Q: What is the target?

A: A NIPSNAP family containing protein from Plantibacter, possibly just one domain of it.

Q: The target sequence is: MITIHLRYRIDPEQLDTFTEYGRRWIRLVNRLGGDHHGYFLPAEGDNDEAFALFTFPSLAAYEQYRIAAETDPECIEAYELVRGTGCILRFERRFQRPLFGDERDEESQA

The starting 71-residue minibinder is: MARISAARARRMSARSRRRFFRRLISEEDENELLNNPDALELAYFLLGGPPDATPEEQREVVEMAYHFAAQ

This is the structural model for those sequences.
């Protein structure tokens, strides 16, 4: 299993737009074969930082999702929501092995 | 990663161009990528778009690819 860890730098004046973008992508990742763990929005401290975490069975599965998403009409609509707005200023993407601390770790390694 | 010219990017394989595109966007904010003509042209050629695209068409293609890389 591979977990994608996304850190976003966002425009705090457009948090409502970013929240809707995140809501759509939770569903879209799940529909396209992932397991989304959620978006984590600003609360206390910095007001311009957010995170997202989701898991795929393998890096190959993640790459197939990436290919599918680029032509998926709902994914394109989610992109159109933020296109040209400056809502997302930059991002960082990391690939990590998950450790859930439960029976999923045994299934992930089986 | 060292930057390369658009002329050199045209000689690369599609797989190599995609790898360099991912490196390029990880080193740039979106605004810096889209507002630097040399960076924009390089990113566009790494994506393999039509060679006769206008600068505005190139920007649209690169902007979309940048945002999809954030997923």
């Amino acid at each position: 299993m591979i977990t994608i860890h996304l850190r976003y730098r966002i425009d705090p004046e457009q948090l409502d737009t970013f929240t809707e973008y995140g809501r759509r992508w939770i569903r879209l990742v799940n529909r396209l074969g992932g397991d989304h763990h959620g978006y984590f929005l600003p609360a206390e401290g910095d007001n311009d930082e957010a995170f997202a975490l989701f898991t795929f069975p393998s890096l190959a599965a993640y790459e197939q999702y990436r290919i599918a998403a680029e032509t998926d009409p709902e994914c394109i609509e989610a992109y159109e929501l933020v296109r040209g707005t400056g809502c997302i200023l930059r991002f960082e993407r990391r690939f990590q092995r998950p450790l859930f601390g439960d029976e999923r770790d045994e299934e992930s390694q089986a | 990663m060292a930057r390369i010219s658009a002329a050199r990017a045209r000689r690369m394989s599609a797989r190599s161009r995609r790898r360099f595109f991912r490196r390029l966007i990880s080193e740039e904010d979106e605004n810096e990528l889209l507002n630097n003509p040399d960076a924009l042209e390089l990113a566009y050629f790494l994506l393999g778009g039509p060679p006769d695209a206008t600068p505005e068409e190139q920007r649209e293609v690169v902007e979309m690819a940048y945002h999809f890389a954030a997923q």

Where is the site?

A: It spans target helices and strands, with aromatic residues such as Y8, Y21, W25, Y39, Y79 and F91, and charged ones such as E63, R66, R90 and R93. All structures and binding outcomes here are predictions from modeled interfaces, not measurements.

Q: What do E30D and Q71L do to the starting baseline?

A: Predicted binding is reduced. Binder E30, in helix 3, had a backbone hydrogen bond to target L89, and the terminal Q71 hydrogen-bonded to target Y8, Y21 and Y39. Leucine's side chain cannot do that, but with no reliable pose the cause stays uncertain.

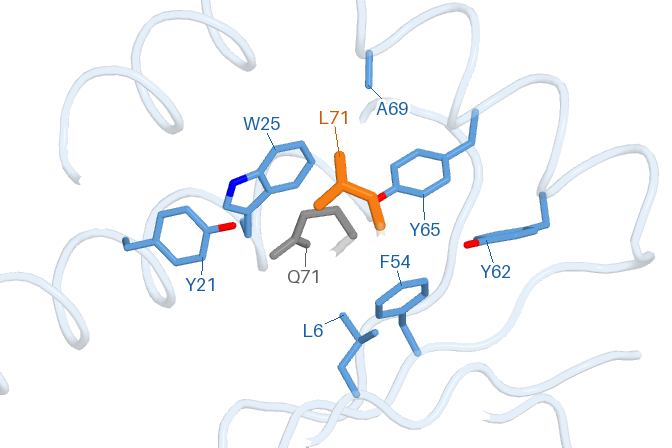
Q71L near target Y21, W25 and Y65, with the old side chain gray, the new one orange and target residues blue. Here and below, any dashes link polar atoms that lie close in one sampled model; the description keeps to bonds found in a majority of the models.

Q: What about Y66W, in helix 5?

A: This is a better predicted binder and becomes the baseline. Tyrosine rested against target F91, whereas tryptophan covers target I88, L89, R90 and F91. The larger ring probably buries more of this surface.

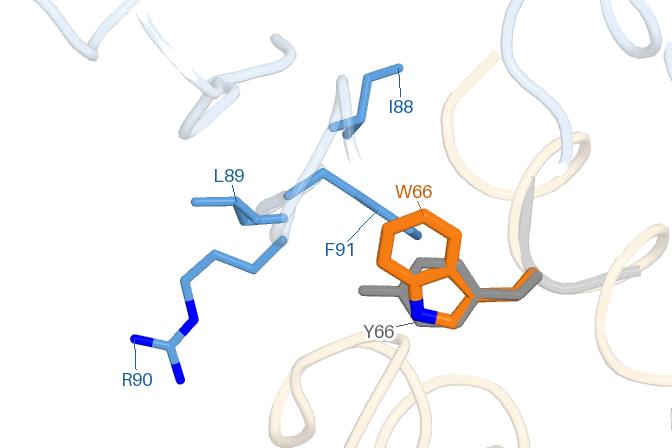
Y66W with target I88, L89, R90 and F91.

Q: And I25A with E30N?

A: The pair is expected to enhance affinity and is kept. Binder position 25, in helix 2, only grazes target F91 either way. N30 retains the backbone bond to target L89 and now packs against it, while binder S26 reaches target F91. Neither substitution can be credited alone.

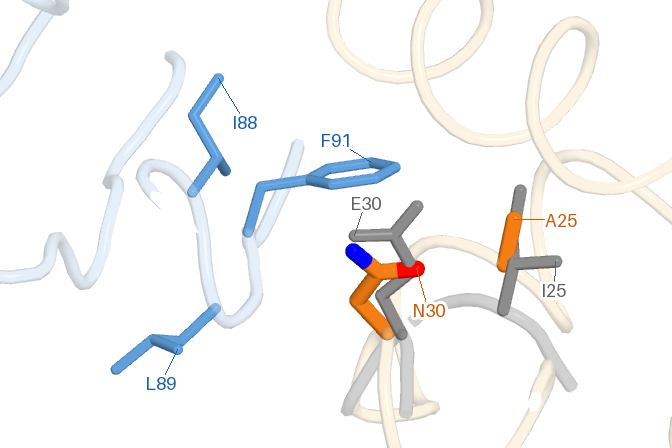
E30N and I25A near target I88, L89 and F91.

Q: How does R22K fare in helix 2?

A: It is predicted to bind worse, so the baseline stays. Lysine keeps the salt bridge to target E63 but loses arginine's packing against target R93, suggesting that charge alone is not enough.

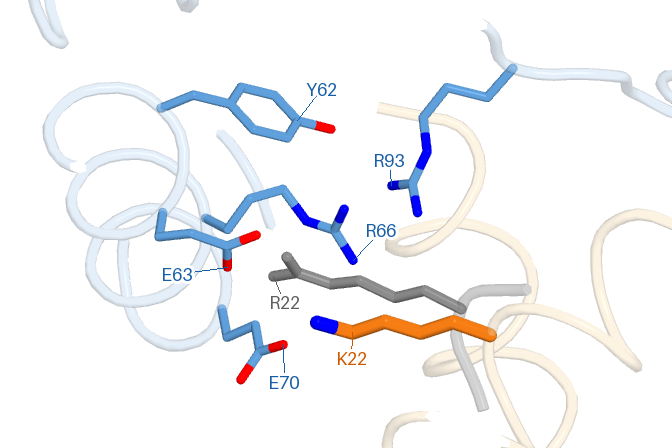
R22K near target E63, R66 and R93.

Q: What happens with H67V and A70G?

A: Predicted binding is greatly reduced, and no dependable pose emerges. In helix 5, H67 lay against target Y79 and V82, and A70 against target F91. Both replacements are smaller and favor helices less, which may explain the loss.

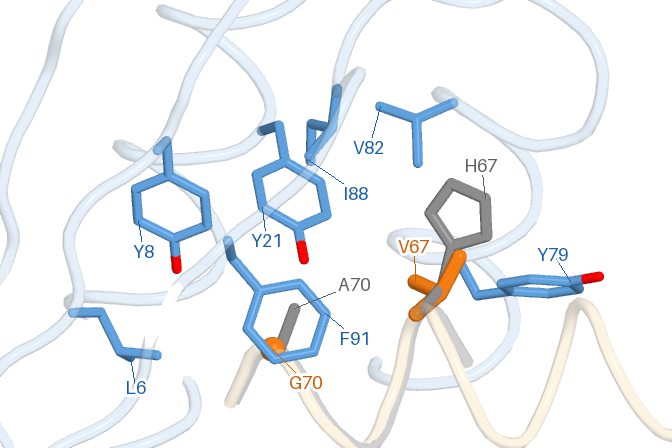
A70G and H67V near target Y79, V82 and F91.

Q: And H67R with F68I?

A: This is a much poorer predicted binder. Binder H67 loses its ring, as does F68, which nestled among target W25, A69, E70, C75 and I76. Their replacements cannot be placed with confidence.

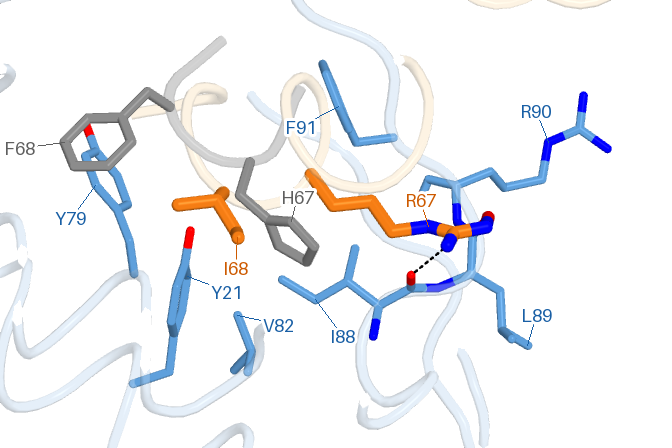
F68I and H67R near target Y21, Y79 and V82.

Q: What of H67I, A69Q and Q71Y?

A: They are expected to reduce affinity sharply. Binder A69 had a backbone bond to target R93, between the H67 packing and the Q71 hydrogen bonds. The new pose is too uncertain to show which substitution matters.

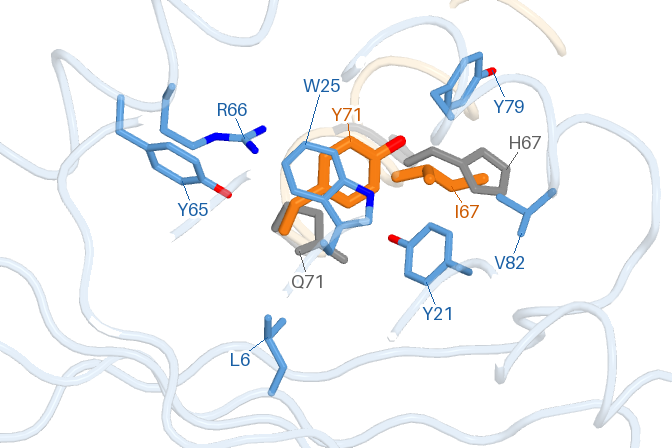
Q71Y and H67I near target Y21, W25 and Y79.

Q: How about A25F, S26I and Q71M?

A: The design is predicted to bind far worse, without a trustworthy pose. Added bulk at binder positions 25 and 26 might crowd target F91, and methionine lacks the amide that bonded to the target tyrosines.

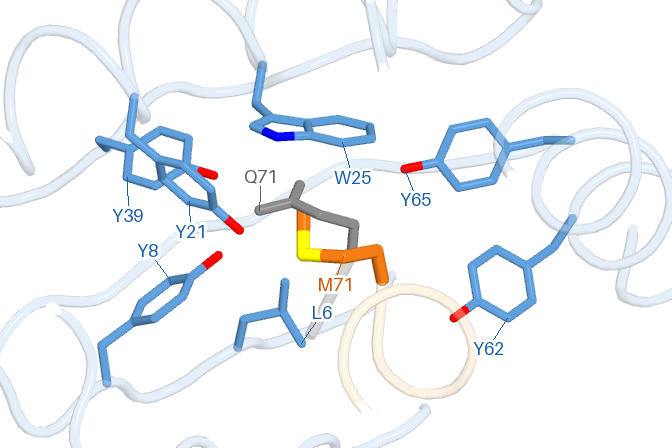
Q71M near target Y8, Y21 and Y39.

Q: What do S26E and E63D give?

A: Predicted binding is greatly improved, making this the baseline. Binder E26 keeps serine's contact with target F91 and adds a salt bridge to target R93. In helix 5, the shorter D63 trades a hydrogen bond to the target G84 backbone for bonding and packing with target Y79. Either or both could drive the gain.

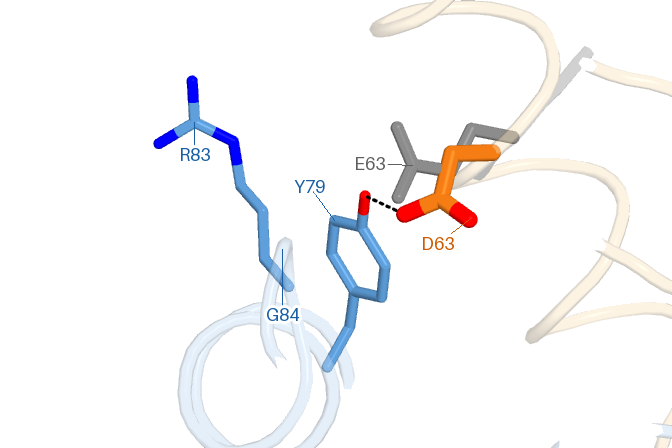
E63D with target Y79, R83 and G84.

Q: And R15E with M64Y?

A: They make a poorer predicted binder and are dropped. Binder position 15, in helix 2, has no stable contact either way. In helix 5, Y64 keeps methionine's packing on target I76 and Y79 and bonds to the target E70 backbone. However, binder D63 stops packing against target Y79 and binder A69 loses its bond to target R93, perhaps outweighing that addition.

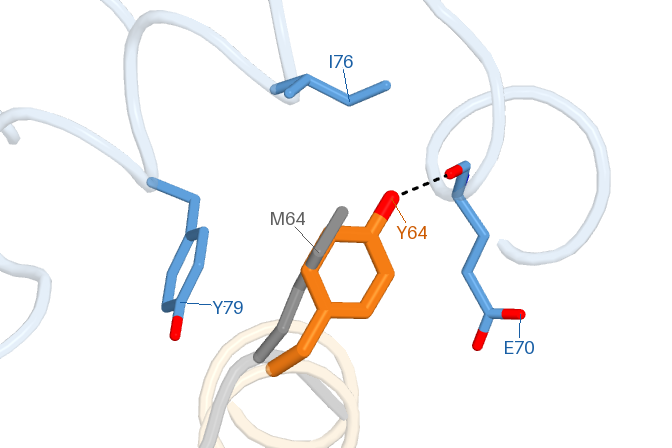
M64Y with target E70, I76 and Y79.

Q: What comes of E26D, F68Y and Q71R?

A: Predicted binding is steeply reduced, with no convincing pose. Aspartate may fall short of target R93, while a hydroxyl at binder position 68 or a charge at 71 may not suit the surroundings of target W25.

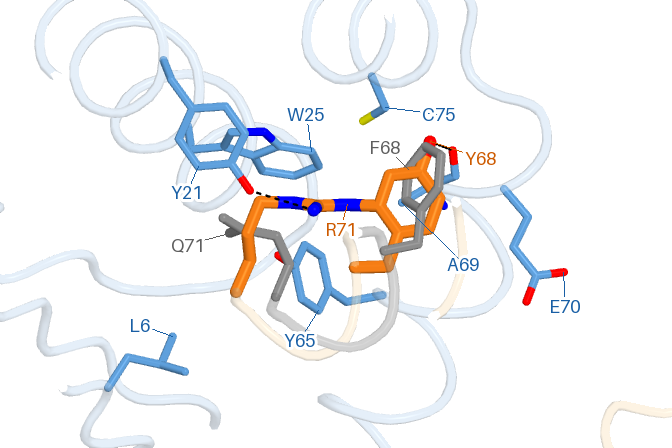
Q71R and F68Y near target Y21, W25 and C75.

Q: How do R22W and N36D compare with the baseline?

A: Predicted binding is about the same, so neither is adopted here. Tryptophan gives up arginine's salt bridges to target E63 and E70 but packs against target E63 and R66. Binder position 36, in a loop, makes no lasting contact.

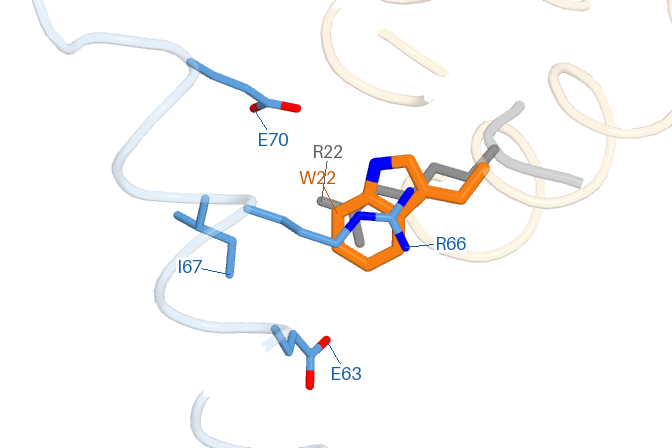
R22W with target E63, R66, I67 and E70.

Q: And R22W alone?

A: Again predicted binding is essentially unchanged, and the baseline stands. Binder R19 picks up the salt bridge to target E63 and binder R18 meets target I67, which plausibly offsets the lost arginine.

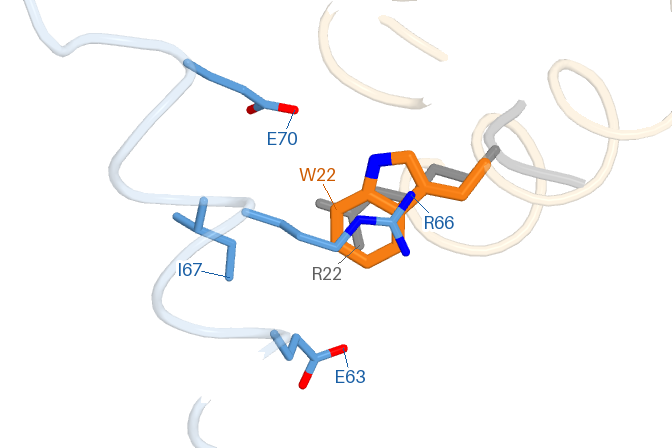
R22W on its own, near target E63, R66 and I67.

Q: What if R22W comes with D29S and F68L?

A: This step is predicted to bind better, and all three enter the baseline. In the binder loop, S29 still touches target R90 but loses aspartate's salt bridges to target R9 and R90, while binder E32 pairs with that R90. L68 keeps only target W25 from phenylalanine's contacts. Since R22W alone was neutral, the other substitutions probably contribute, though the contacts do not explain the gain.

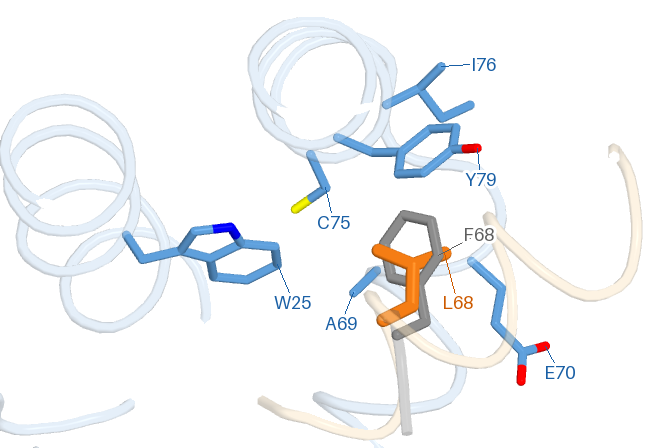
F68L near target W25, A69, C75 and I76.

Q: What about A70W and Q71W?

A: Predicted binding is much reduced. Binder W70 packs against target F91 and R93 but loses the backbone bond to target Y8. Binder W71 touches many target rings yet forfeits the bonds to target Y8, Y21 and Y39. Extra packing seems a poor substitute for these polar contacts.

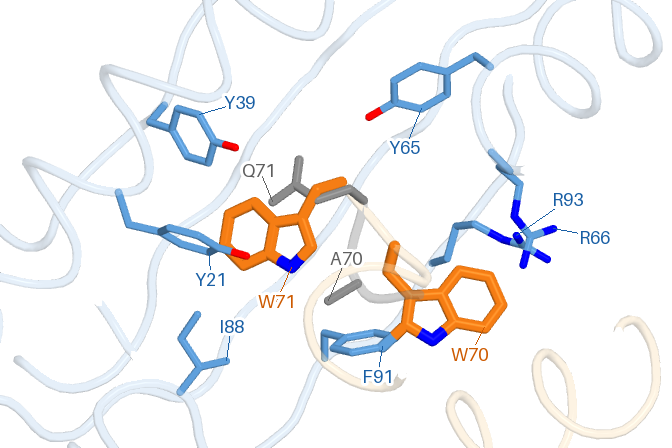
Q71W and A70W near target Y21, Y39, F91 and R93.

Q: And M64Y with Q71Y?

A: The result is a far poorer predicted binder. Binder Y64 again bonds to the target E70 backbone, but Y71 merely packs against the tyrosines that glutamine hydrogen-bonded. Binder S29 and E32 also lose target R90.

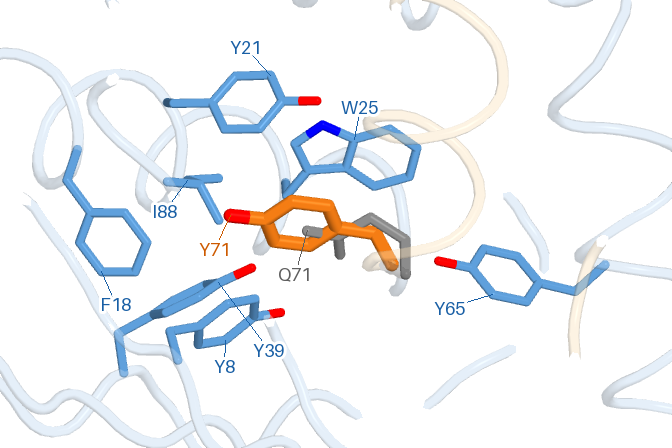
Q71Y with target Y8, Y21, W25 and Y39.

Q: How do S29A and H67F do?

A: Predicted binding is roughly level, so the baseline holds. Binder A29 touches target R90 as serine did. F67 extends histidine's packing to target Y21, C87 and I88, but binder Q71 loses its bonds to target Y8 and Y21. These effects may cancel.

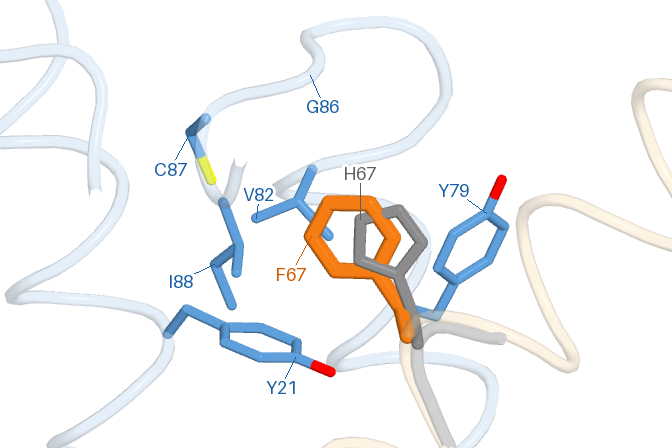
H67F near target Y21, Y79, V82 and I88.

Q: What follows from R18H and A69Y?

A: They are expected to reduce affinity substantially. In helix 2, H18 loses arginine's packing on target I67 and its salt bridge to target E70, and binder R19 loses target E63. Binder Y69 adds packing on target R66, F91 and R93 but drops the backbone bond to that R66. The lost charge pairs may be part of the cost.

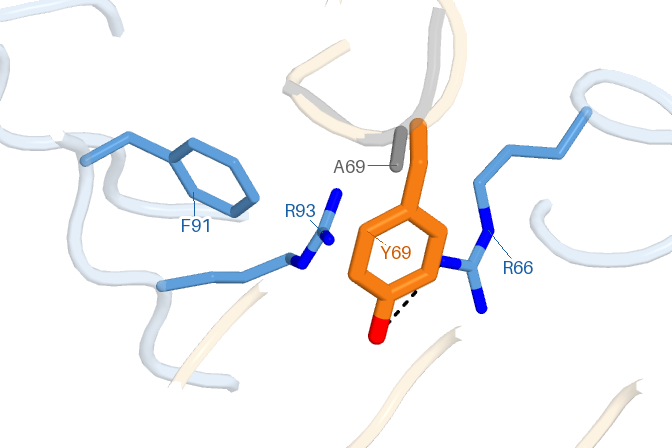
A69Y with target R66, F91 and R93.

Q: And R19H with E60A?

A: Predicted binding is little changed, and neither is kept. Binder H19 replaces the salt bridge to target E63 with a hydrogen bond, apparently an adequate exchange. Position 60, in helix 5, hardly reaches the target with either side chain.

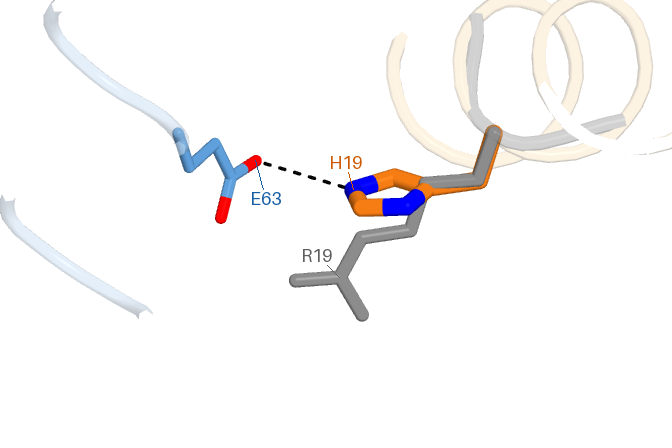
R19H with target E63.

Q: Which design is best overall?

A: The baseline carrying R22W, I25A, S26E, D29S, E30N, E63D, Y66W and F68L. It is predicted to bind far better than the start, with a confidently modeled interface.

Its sequence is: MARISAARARRMSARSRRRFFWRLAEEESNNELLNNPDALELAYFLLGGPPDATPEEQREVVDMAWHLAAQ

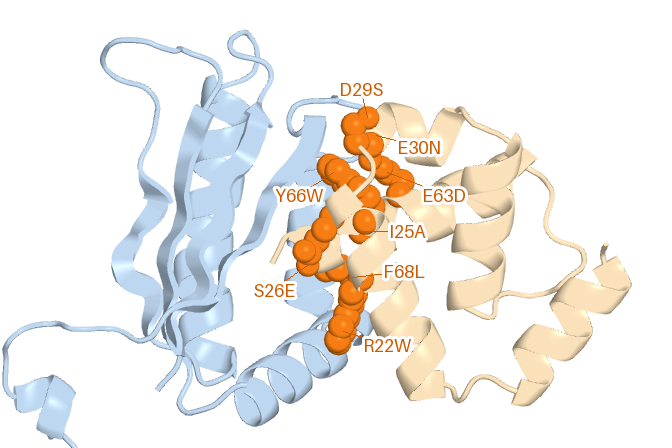
The final complex, with the target pale blue, the binder pale orange and side chains that differ from the start as orange spheres.

Q: What does this target want from a binder?

A: The predictions favor tryptophan at binder position 66, covering target I88 to F91, and glutamine at 71, hydrogen-bonding to target Y8, Y21 and Y39. Between them, they favor a ring at 67, leucine or phenylalanine at 68, and alanines at 69 and 70, whose backbones bond to the target.

Elsewhere, the favored binder pairs E26 with target R93, D63 with target Y79, N30 with target L89, and helix 2 arginines with target E63 and E70. Binder position 22 accepts arginine or tryptophan, while lysine is disfavored.

Avoid tyrosine at binder position 64, bulk at 69 or 70, and above all replacing Q71. Every such design is predicted to bind worse, though each also carries other substitutions.